Q: What surface of the target, a cystatin domain-containing protein from Solanaceae, does this minibinder cover?

Target: MRTTAMRSFCPTEHRPLFFPIYYRQIEQSNGFDIYDYPGISSLAGIGPYPEFNEEAELLTELANRAIREYNEKECNVFKYKLLKIEKVNTQLTGYREYFMTVKVFNLTLATPIETFQIHAAKRVYNNDKFILCCRPKEEAADG

Starting binder: NKEPVISKALAQELVTNFLKLANQYRIVKAMPDSADVQLAKRSIYRDMRMIRQAFIDAHEEDPGDETLKRIIDFLKEQLKEVLQ

Computed backbone of the complex, before any changes:
């Protein structure tokens, strides 16, 4: 049952036009940045997960593991500490995948707060967990 | 007698997602061809295969589970239909 006040009033038959733009957005941001589109909640792809604090223990574990692994690499001379998970996108396929945008502190330089992107996954039927990507967000911010 | 590798609730959620993806694939397939349409088709198809693969992997852990076998066969038929 749908509520009339909550629905987007896109032309009734034009929802399919958003699918290709959505997938381009996913491709361009590696899953970390998507805009709201009418009907996105009916897609089974990567989508916003505003309730991510309900899984705060798991997500903090994954994010800390990812940053620890990043710090342990010899090619990464700066060391970081997790401060906050700002935003999460998620998808359920053969894995529960999380695309986390996080704020971190640069322990080496004691510089302003920086942003990292962490892609992690948990297998749907057991506790196997994987860190697939952990990297500084490439766009420089003023400050 | 053992617990199913994939719970009934999780299996229902995964199959539901698969069917949503199959519907999305059919919609995008009907659009005029473009680079964006081709990207969408690849992405949707990959996600559908990942869901089916989860059931295949679970079935390898419990080969006697007839429910997993039936789900795998059903998803295989759905994949065939979207590709025709």
């Amino acid at each position: 049952m749908r509520t009339t006040a909550m629905r987007s009033f896109c032309p009734t038959e034009h929802r399919p036009l958003f699918f290709p733009i959505y997938y381009r957005q996913i491709e361009q941001s590696n899953g970390f940045d998507i805009y709201d589109y009418p009907g996105i909640s009916s897609l089974a792809g990567i989508g916003p997960y505003p309730e991510f604090n309900e899984e705060a223990e798991l997500l903090t574990e994954l994010a800390n593991r990812a940053i620890r692994e990043y710090n342990e690499k010899e090619c990464n001379v700066f060391k970081y500490k997790l401060l906050k998970i700002e935003k999460v996108n998620t998808q359920l396929t053969g894995y529960r995948e999380y695309f986390m945008t996080v704020k971190v502190f640069n322990l080496t330089l004691a510089t302003p707060i920086e942003t990292f992107q962490i892609h992690a996954a948990k297998r749907v039927y057991n506790n196997d967990k994987f860190i697939l990507c952990c990297r500084p967000k490439e766009e420089a911010a003023d400050g | 007698n053992k617990e199913p590798v994939i719970s009934k609730a999780l299996a229902q959620e995964l199959v539901t997602n698969f069917l949503k993806l199959a519907n999305q694939y059919r919609i995008v397939k009907a659009m005029p061809d473009s680079a964006d349409v081709q990207l969408a088709k690849r992405s949707i198809y990959r996600d559908m295969r990942m869901i089916r693969q989860a059931f295949i992997d679970a079935h390898e852990e419990d080969p006697g589970d007839e429910t997993l076998k039936r789900i795998i066969d059903f998803l295989k038929e759905q994949l065939k239909e979207v590709l025709q």

A: It covers a target helix bearing Phe19, Tyr23 and Arg24, a loop around Ala44, a strand and turn from Gln91 to Glu97, and a loop with Val124 and Tyr125. The binder's first two helices make most of the contacts. All structures and effects on binding here are computed, with nothing measured.

Q: In the first step, is binding predicted to be lost with Asn17Ser/Ile44His/Asp47Glu? Binder Asn17 hydrogen-bonds to the target's Leu92 backbone, Ile44 meets target Tyr23, and Asp47 hydrogen-bonds to target Gln91.

A: Yes, predicted binding declines sharply, and no reliable bound arrangement emerges. Disturbing hydrogen bonds and a hydrophobic contact together may be too much, but no single change can be blamed.

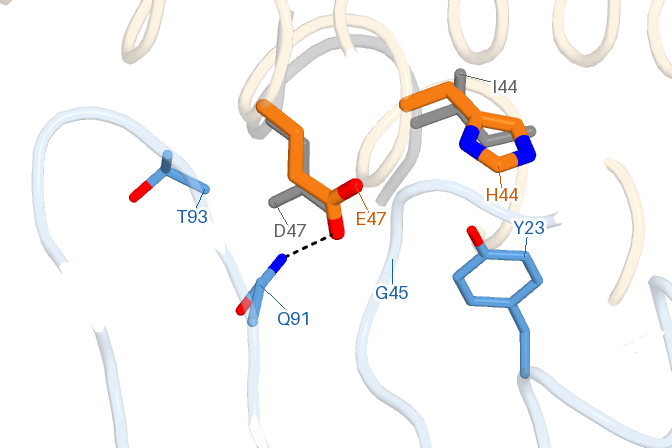
Asp47Glu and Ile44His near target Tyr23, Gln91 and Thr93, with old side chains gray, new ones orange and target residues blue. Here and below, any dashes link polar atoms that lie close in one sampled model; the discussion ignores those that don't recur across predictions.

Q: Is predicted binding worse or better with Val5Pro/Leu21Phe? Val5, in a binder loop, touches target Tyr125; Leu21, in the first helix, touches target Ala44.

A: Better, and this becomes the parent sequence. Phe21 covers target Ala44 and Gly45, while Pro5 only grazes the target. A flat ring plausibly suits such small residues, which leave backbone exposed, though the two changes share the credit.

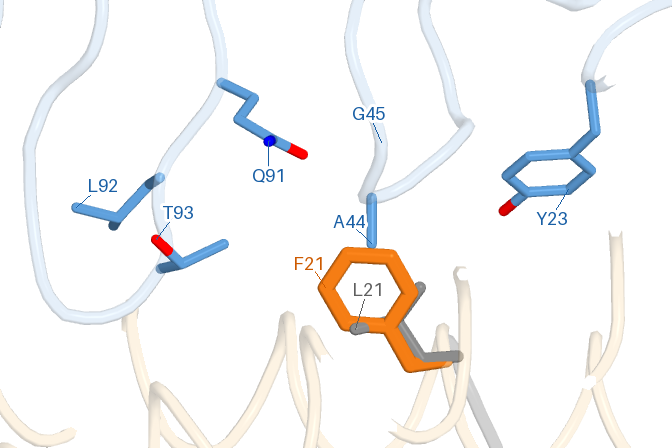
Leu21Phe near target Ala44, Gly45 and Gln91.

Q: How would you describe the predicted impact of Ser43Met? Ser43, in the binder's second helix, lies against target Tyr23.

A: Negligible, most likely, so serine stays. Methionine also reaches target Ile26, but that extra contact apparently adds little.

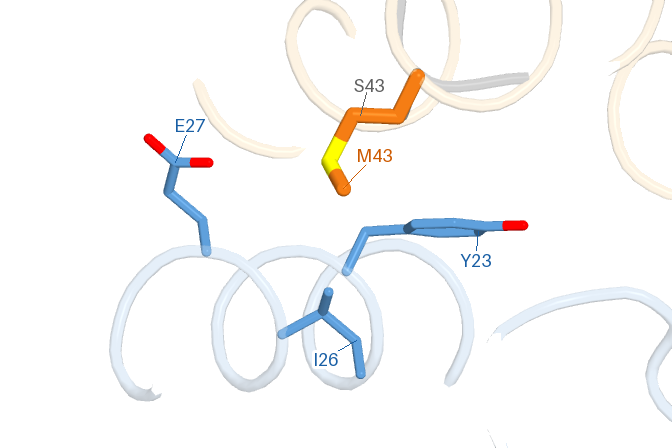
Ser43Met beside target Tyr23, Ile26 and Glu27.

Q: Does Asp47Asn improve predicted binding? In the parent sequence, this second-helix aspartate rests on target Thr93.

A: Yes, and it is carried forward. Asparagine keeps that contact, and binder Leu14 now touches Thr93 too. A neutral amide of similar size may be easier to bury than a charged carboxylate.

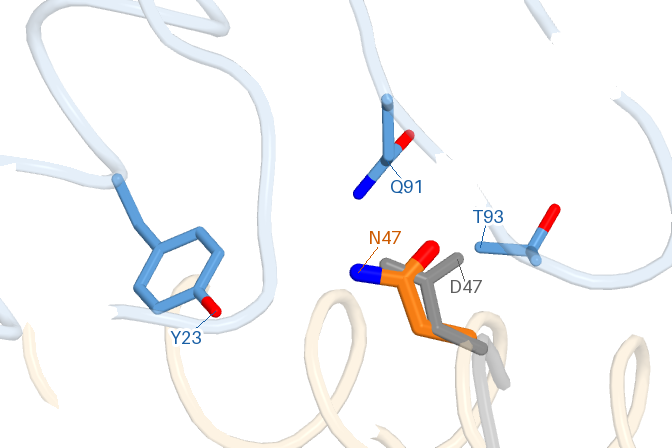
Asp47Asn with target Tyr23, Gln91 and Thr93.

Q: Is binding predicted to be lost with Ala54Gln? Ala54, further along that helix, sits against target Gly94.

A: Yes, it is expected to decline, so alanine stays. Glutamine hardly engages the target, binder Ile6 and Asp57 leave target Tyr125, and binder Met50 leaves target Tyr95. The helix probably passes too close here for a long side chain.

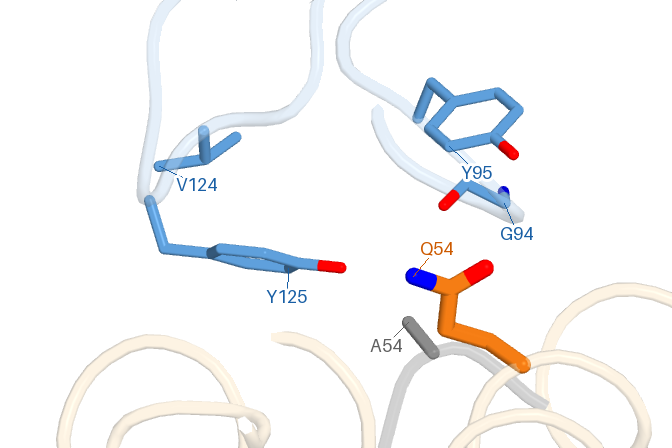
Ala54Gln near target Gly94, Tyr95 and Tyr125.

Q: Is predicted binding worse or better with Lys20Arg/Leu39Met? Binder Lys20 touches target Ala44 and hydrogen-bonds to the target's Ser42 backbone; Leu39 lies against target Arg24 and Glu27.

A: Worse, so neither is kept. Met39 retains its neighbors, but Arg20 lacks the Ser42 bond, and binder Gln24 loses its bond to the target's Ala44 backbone. Poorer pairing with that loop may be the cost.

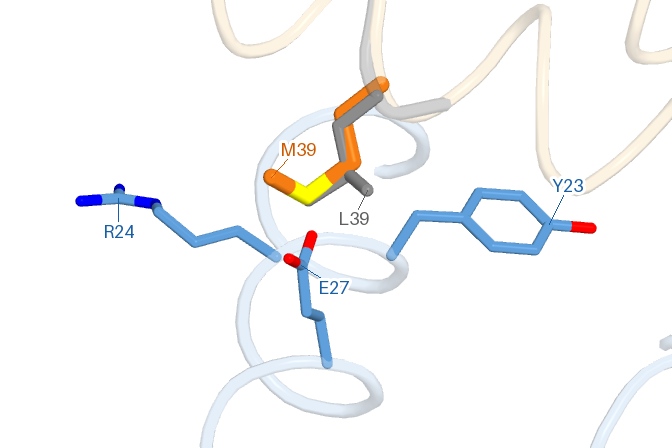
Leu39Met beside target Tyr23, Arg24 and Glu27.

Q: How would you describe the predicted impact of Ile6Met/Leu10Thr? Binder Ile6 touches target Tyr125, and Leu10 meets target Leu92 and Val124.

A: Negligible, most likely, and the parent sequence stands. Met6 keeps Tyr125, while the shorter Thr10 only brushes Val124. New contacts from binder Leu14 to target Val124 and binder Glu3 to target Asn126 may compensate.

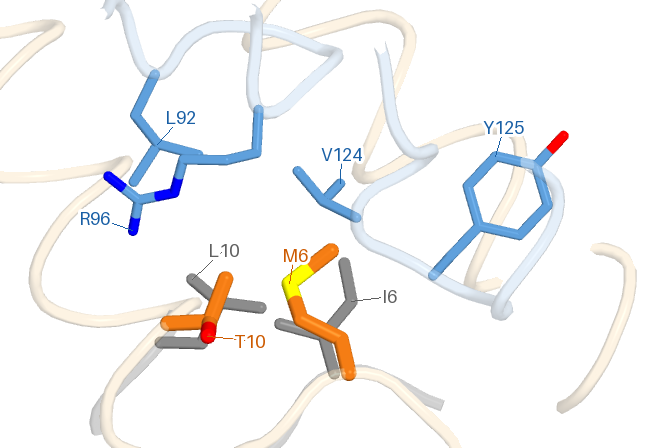
Leu10Thr and Ile6Met near target Leu92, Val124 and Tyr125.

Q: Does Ile27Glu/Asn47Lys improve predicted binding? Binder Ile27 rests on target Phe19, and Asn47 on target Thr93.

A: No, it makes predicted binding worse and is dropped. Lys47 adds a hydrogen bond to target Gln91, but Glu27 nearly loses Phe19. A carboxylate is a poor partner for an aromatic face, and burying lysine could also be costly.

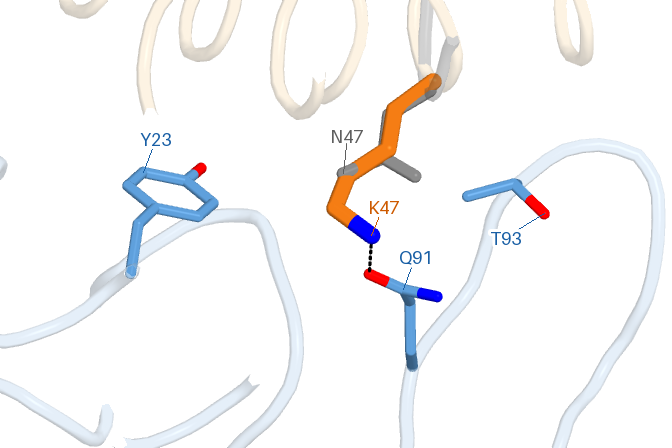
Asn47Lys with target Tyr23, Gln91 and Thr93.

Q: Is binding predicted to be lost with Pro5Val/Glu13Gln/Ser34Pro? Binder Pro5 skims target Val124 and Tyr125, Glu13 forms a salt bridge with target Arg96, and Ser34, in a loop, has no lasting contact.

A: Yes, it is expected to decline, so all are discarded. Val5 regains Tyr125 and Pro34 stays clear of the target, but neutral Gln13 cannot form the salt bridge. That is a plausible cause, though contacts elsewhere also disappear.

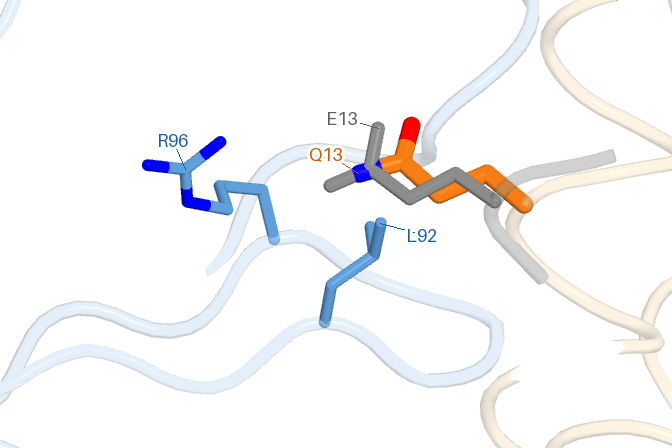
Glu13Gln beside target Leu92 and Arg96.

Q: Is predicted binding worse or better with Phe21Tyr/Gln24Asn/Leu39Phe? Binder Phe21 covers target Ala44 and Gly45, Gln24 hydrogen-bonds to target Tyr23 and the Ala44 backbone, and Leu39 meets target Arg24 and Glu27.

A: Worse, and the parent sequence stands. Tyr21 adds hydrogen bonds to target Gln91 and the Leu92 backbone, but the shorter Asn24 loses its Tyr23 bond, and Phe39 trades Arg24 for Tyr23. The new bonds apparently fail to offset the rearrangement.

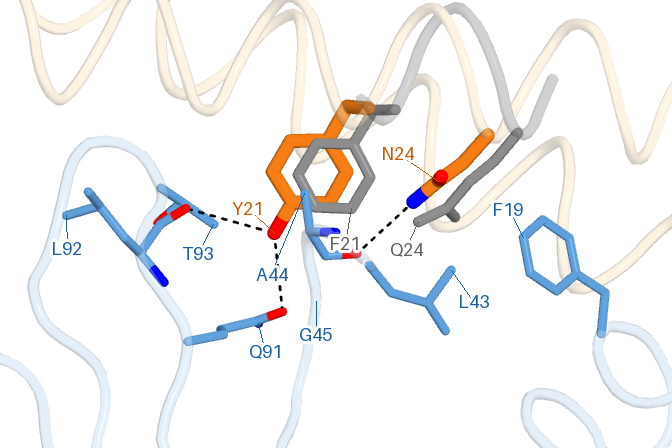
Phe21Tyr and Gln24Asn near target Phe19, Ala44, Gln91 and Leu92.

Q: How would you describe the predicted impact of Ile27Val? Ile27, late in the binder's first helix, touches target Phe19.

A: Negligible, most likely, so isoleucine stays. Valine touches target Phe19 and Pro16, suggesting that either branched hydrophobic residue serves this patch.

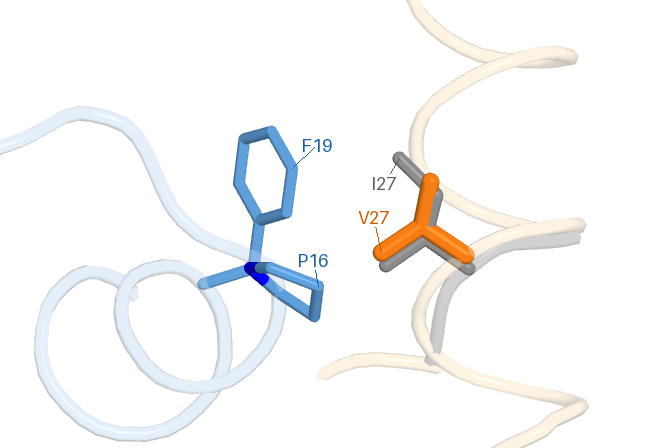
Ile27Val beside target Pro16 and Phe19.

Q: Does Ala40Ile/Ile51Ala/Asp57Ile improve predicted binding? These second-helix residues touch target Tyr23, Thr93 and Tyr125, respectively.

A: No, it makes predicted binding far worse and is dropped. Ile40 and Ile57 keep their partners, but Ala51 scarcely reaches Thr93. Crowding at Tyr23 and a gap over Thr93 could both contribute.

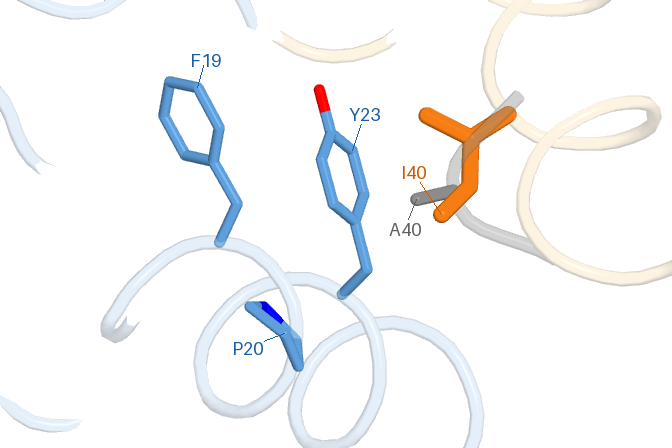
Ala40Ile near target Phe19, Pro20 and Tyr23.

Q: Is binding predicted to be lost with Met50Gly? Binder Met50 lies across target Thr93 and Tyr95.

A: No, it is expected to be preserved, though with no gain methionine stays. Glycine gives up both contacts and just skims target Gly94, so this side chain seems to contribute little.

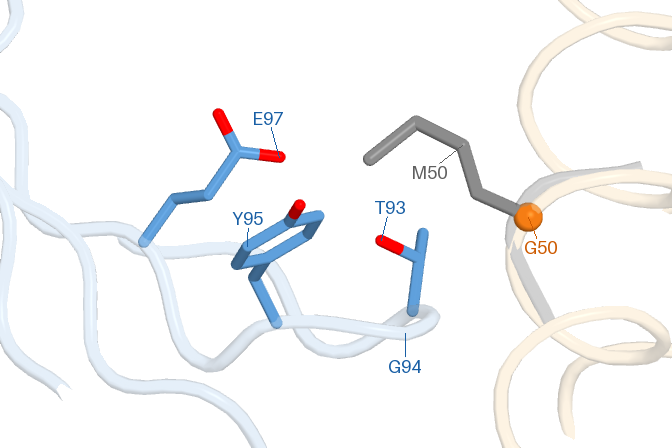
Met50Gly near target Thr93, Gly94 and Tyr95.

Q: Is predicted binding worse or better with Lys20Asp/Glu61Leu/Glu77Asp? Binder Lys20 bonds to the target's Ser42 backbone, Glu61 touches target Tyr125, and Glu77, in the third helix, has no stable contact.

A: Better, giving a new parent sequence. Asp20 hydrogen-bonds to the target's Ala44 backbone instead, Leu61 lies against Tyr125, and Asp77 remains uninvolved. A short backbone-binding side chain and a greasier partner for tyrosine may each help, but their effects cannot be separated.

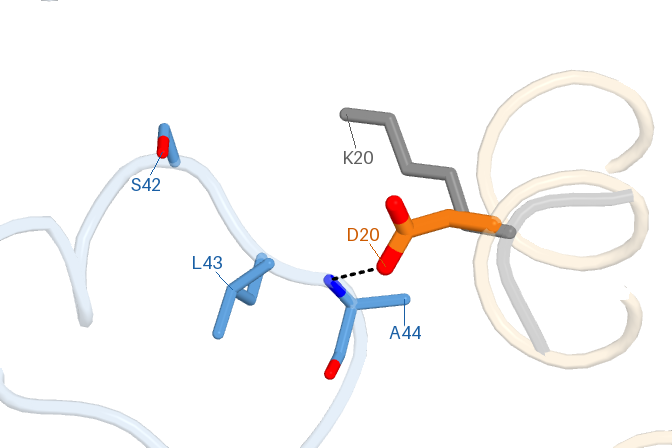
Lys20Asp beside target Ser42, Leu43 and Ala44.

Q: How would you describe the predicted impact of Leu14Pro? Leu14, within the binder's first helix, contacts target Leu92.

A: Negative, most likely, so leucine stays. Proline makes little contact, binder Glu13 loses its salt bridge to target Arg96, and binder Asn47 leaves target Thr93. Proline probably distorts the helix as well as removing hydrophobic bulk.

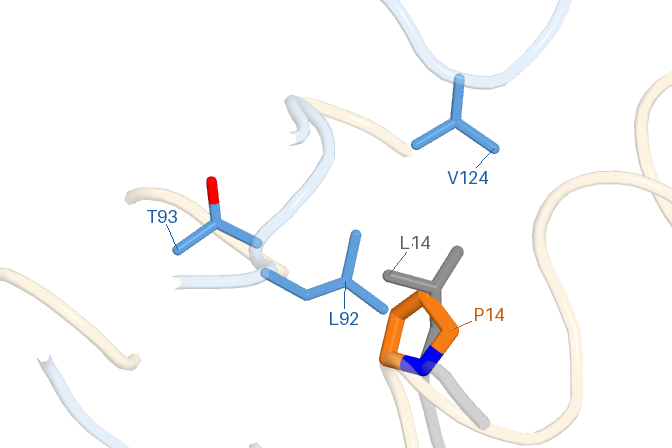
Leu14Pro near target Leu92, Thr93 and Val124.

Q: Does Leu39Ser/Ala40Leu/Ala54Glu improve predicted binding? Binder Leu39 meets target Arg24 and Glu27, while the alanines face target Tyr23 and Gly94, respectively.

A: No, predicted binding is far worse, with no dependable model of the complex, and the changes are dropped. Enlarging both alanines may prevent close approach, as earlier steps suggest, though shrinking Leu39 could matter too.

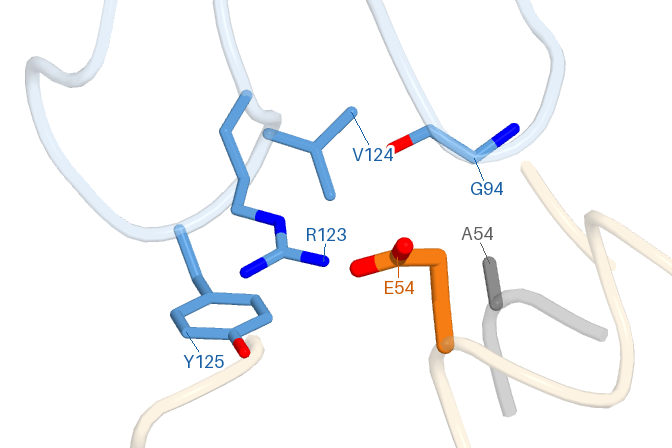
Ala54Glu near target Gly94, Arg123 and Tyr125.

Q: Is binding predicted to be lost with Phe21Asn? The binder's ring covers target Ala44 and Gly45.

A: Yes, it is expected to decline steeply, so phenylalanine stays. Asn21 hydrogen-bonds to the Ala44 backbone, but binder Asp20 and Gln24 lose their bonds to it, and binder Asn17 loses contact with Ala44. A large hydrophobic residue here probably seats the loop for its neighbors.

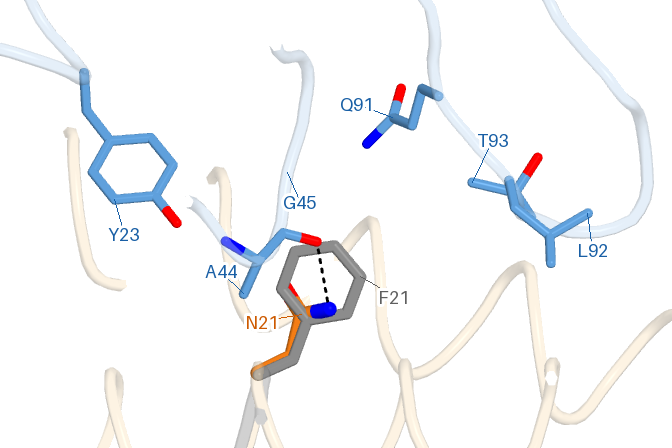
Phe21Asn near target Ala44, Gly45 and Gln91.

Q: Is predicted binding worse or better with Leu14Asp/Val37Leu? Binder Leu14 contacts target Leu92, and Val37, in the second helix, grazes target Pro20.

A: Worse, so neither is kept. Leu37 meets Pro20 more fully, and Asp14 bonds to the target's Gly94 backbone, but binder Asp57 loses its hydrogen bond to target Tyr125. Placing a charge against Leu92 may be the larger cost.

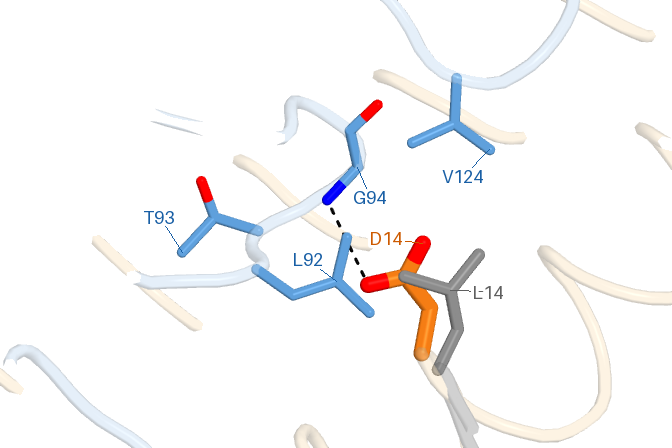
Leu14Asp near target Leu92, Thr93 and Gly94.

Q: Which design comes out best overall?

A: The one carrying Val5Pro/Lys20Asp/Leu21Phe/Asp47Asn/Glu61Leu/Glu77Asp. It is predicted to bind far better than the start, with a confidently modelled interface.

Final binder: NKEPPISKALAQELVTNFLDFANQYRIVKAMPDSADVQLAKRSIYRNMRMIRQAFIDAHELDPGDETLKRIIDFLKDQLKEVLQ

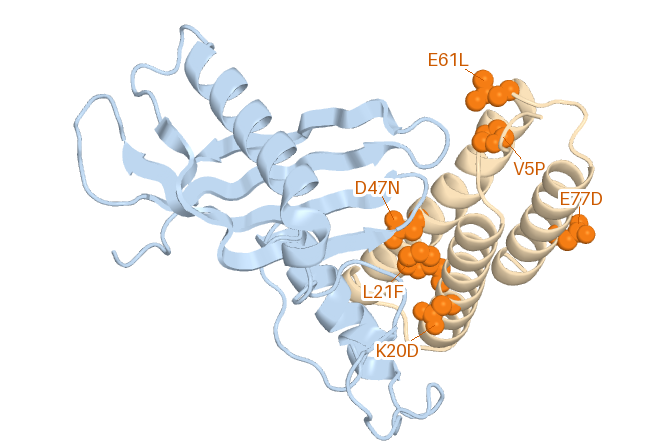
The final complex, with the target pale blue, the binder pale orange and side chains differing from the start as orange spheres.

Q: What does this target want from a binder?

A: The predictions favor a large hydrophobic residue at binder position 21, over target Ala44 and Gly45, with Asp20 and Gln24 bonding to that loop's backbone. They favor neutral Asn47 against target Thr93, Leu14 against target Leu92, and small Ala54 against target Gly94. Isoleucine or valine at binder position 27 suits target Phe19.

Evidence from combined changes is less certain, but supports binder Glu13 opposite target Arg96, Ala40 against target Tyr23, Ile51 over target Thr93, and Leu61 beside target Tyr125. Binder positions 43 and 50 appear tolerant.

The predictions argue against enlarging the close-fitting alanines, putting proline at binder position 14, and trading hydrophobic cover for polar groups, even when a new hydrogen bond forms.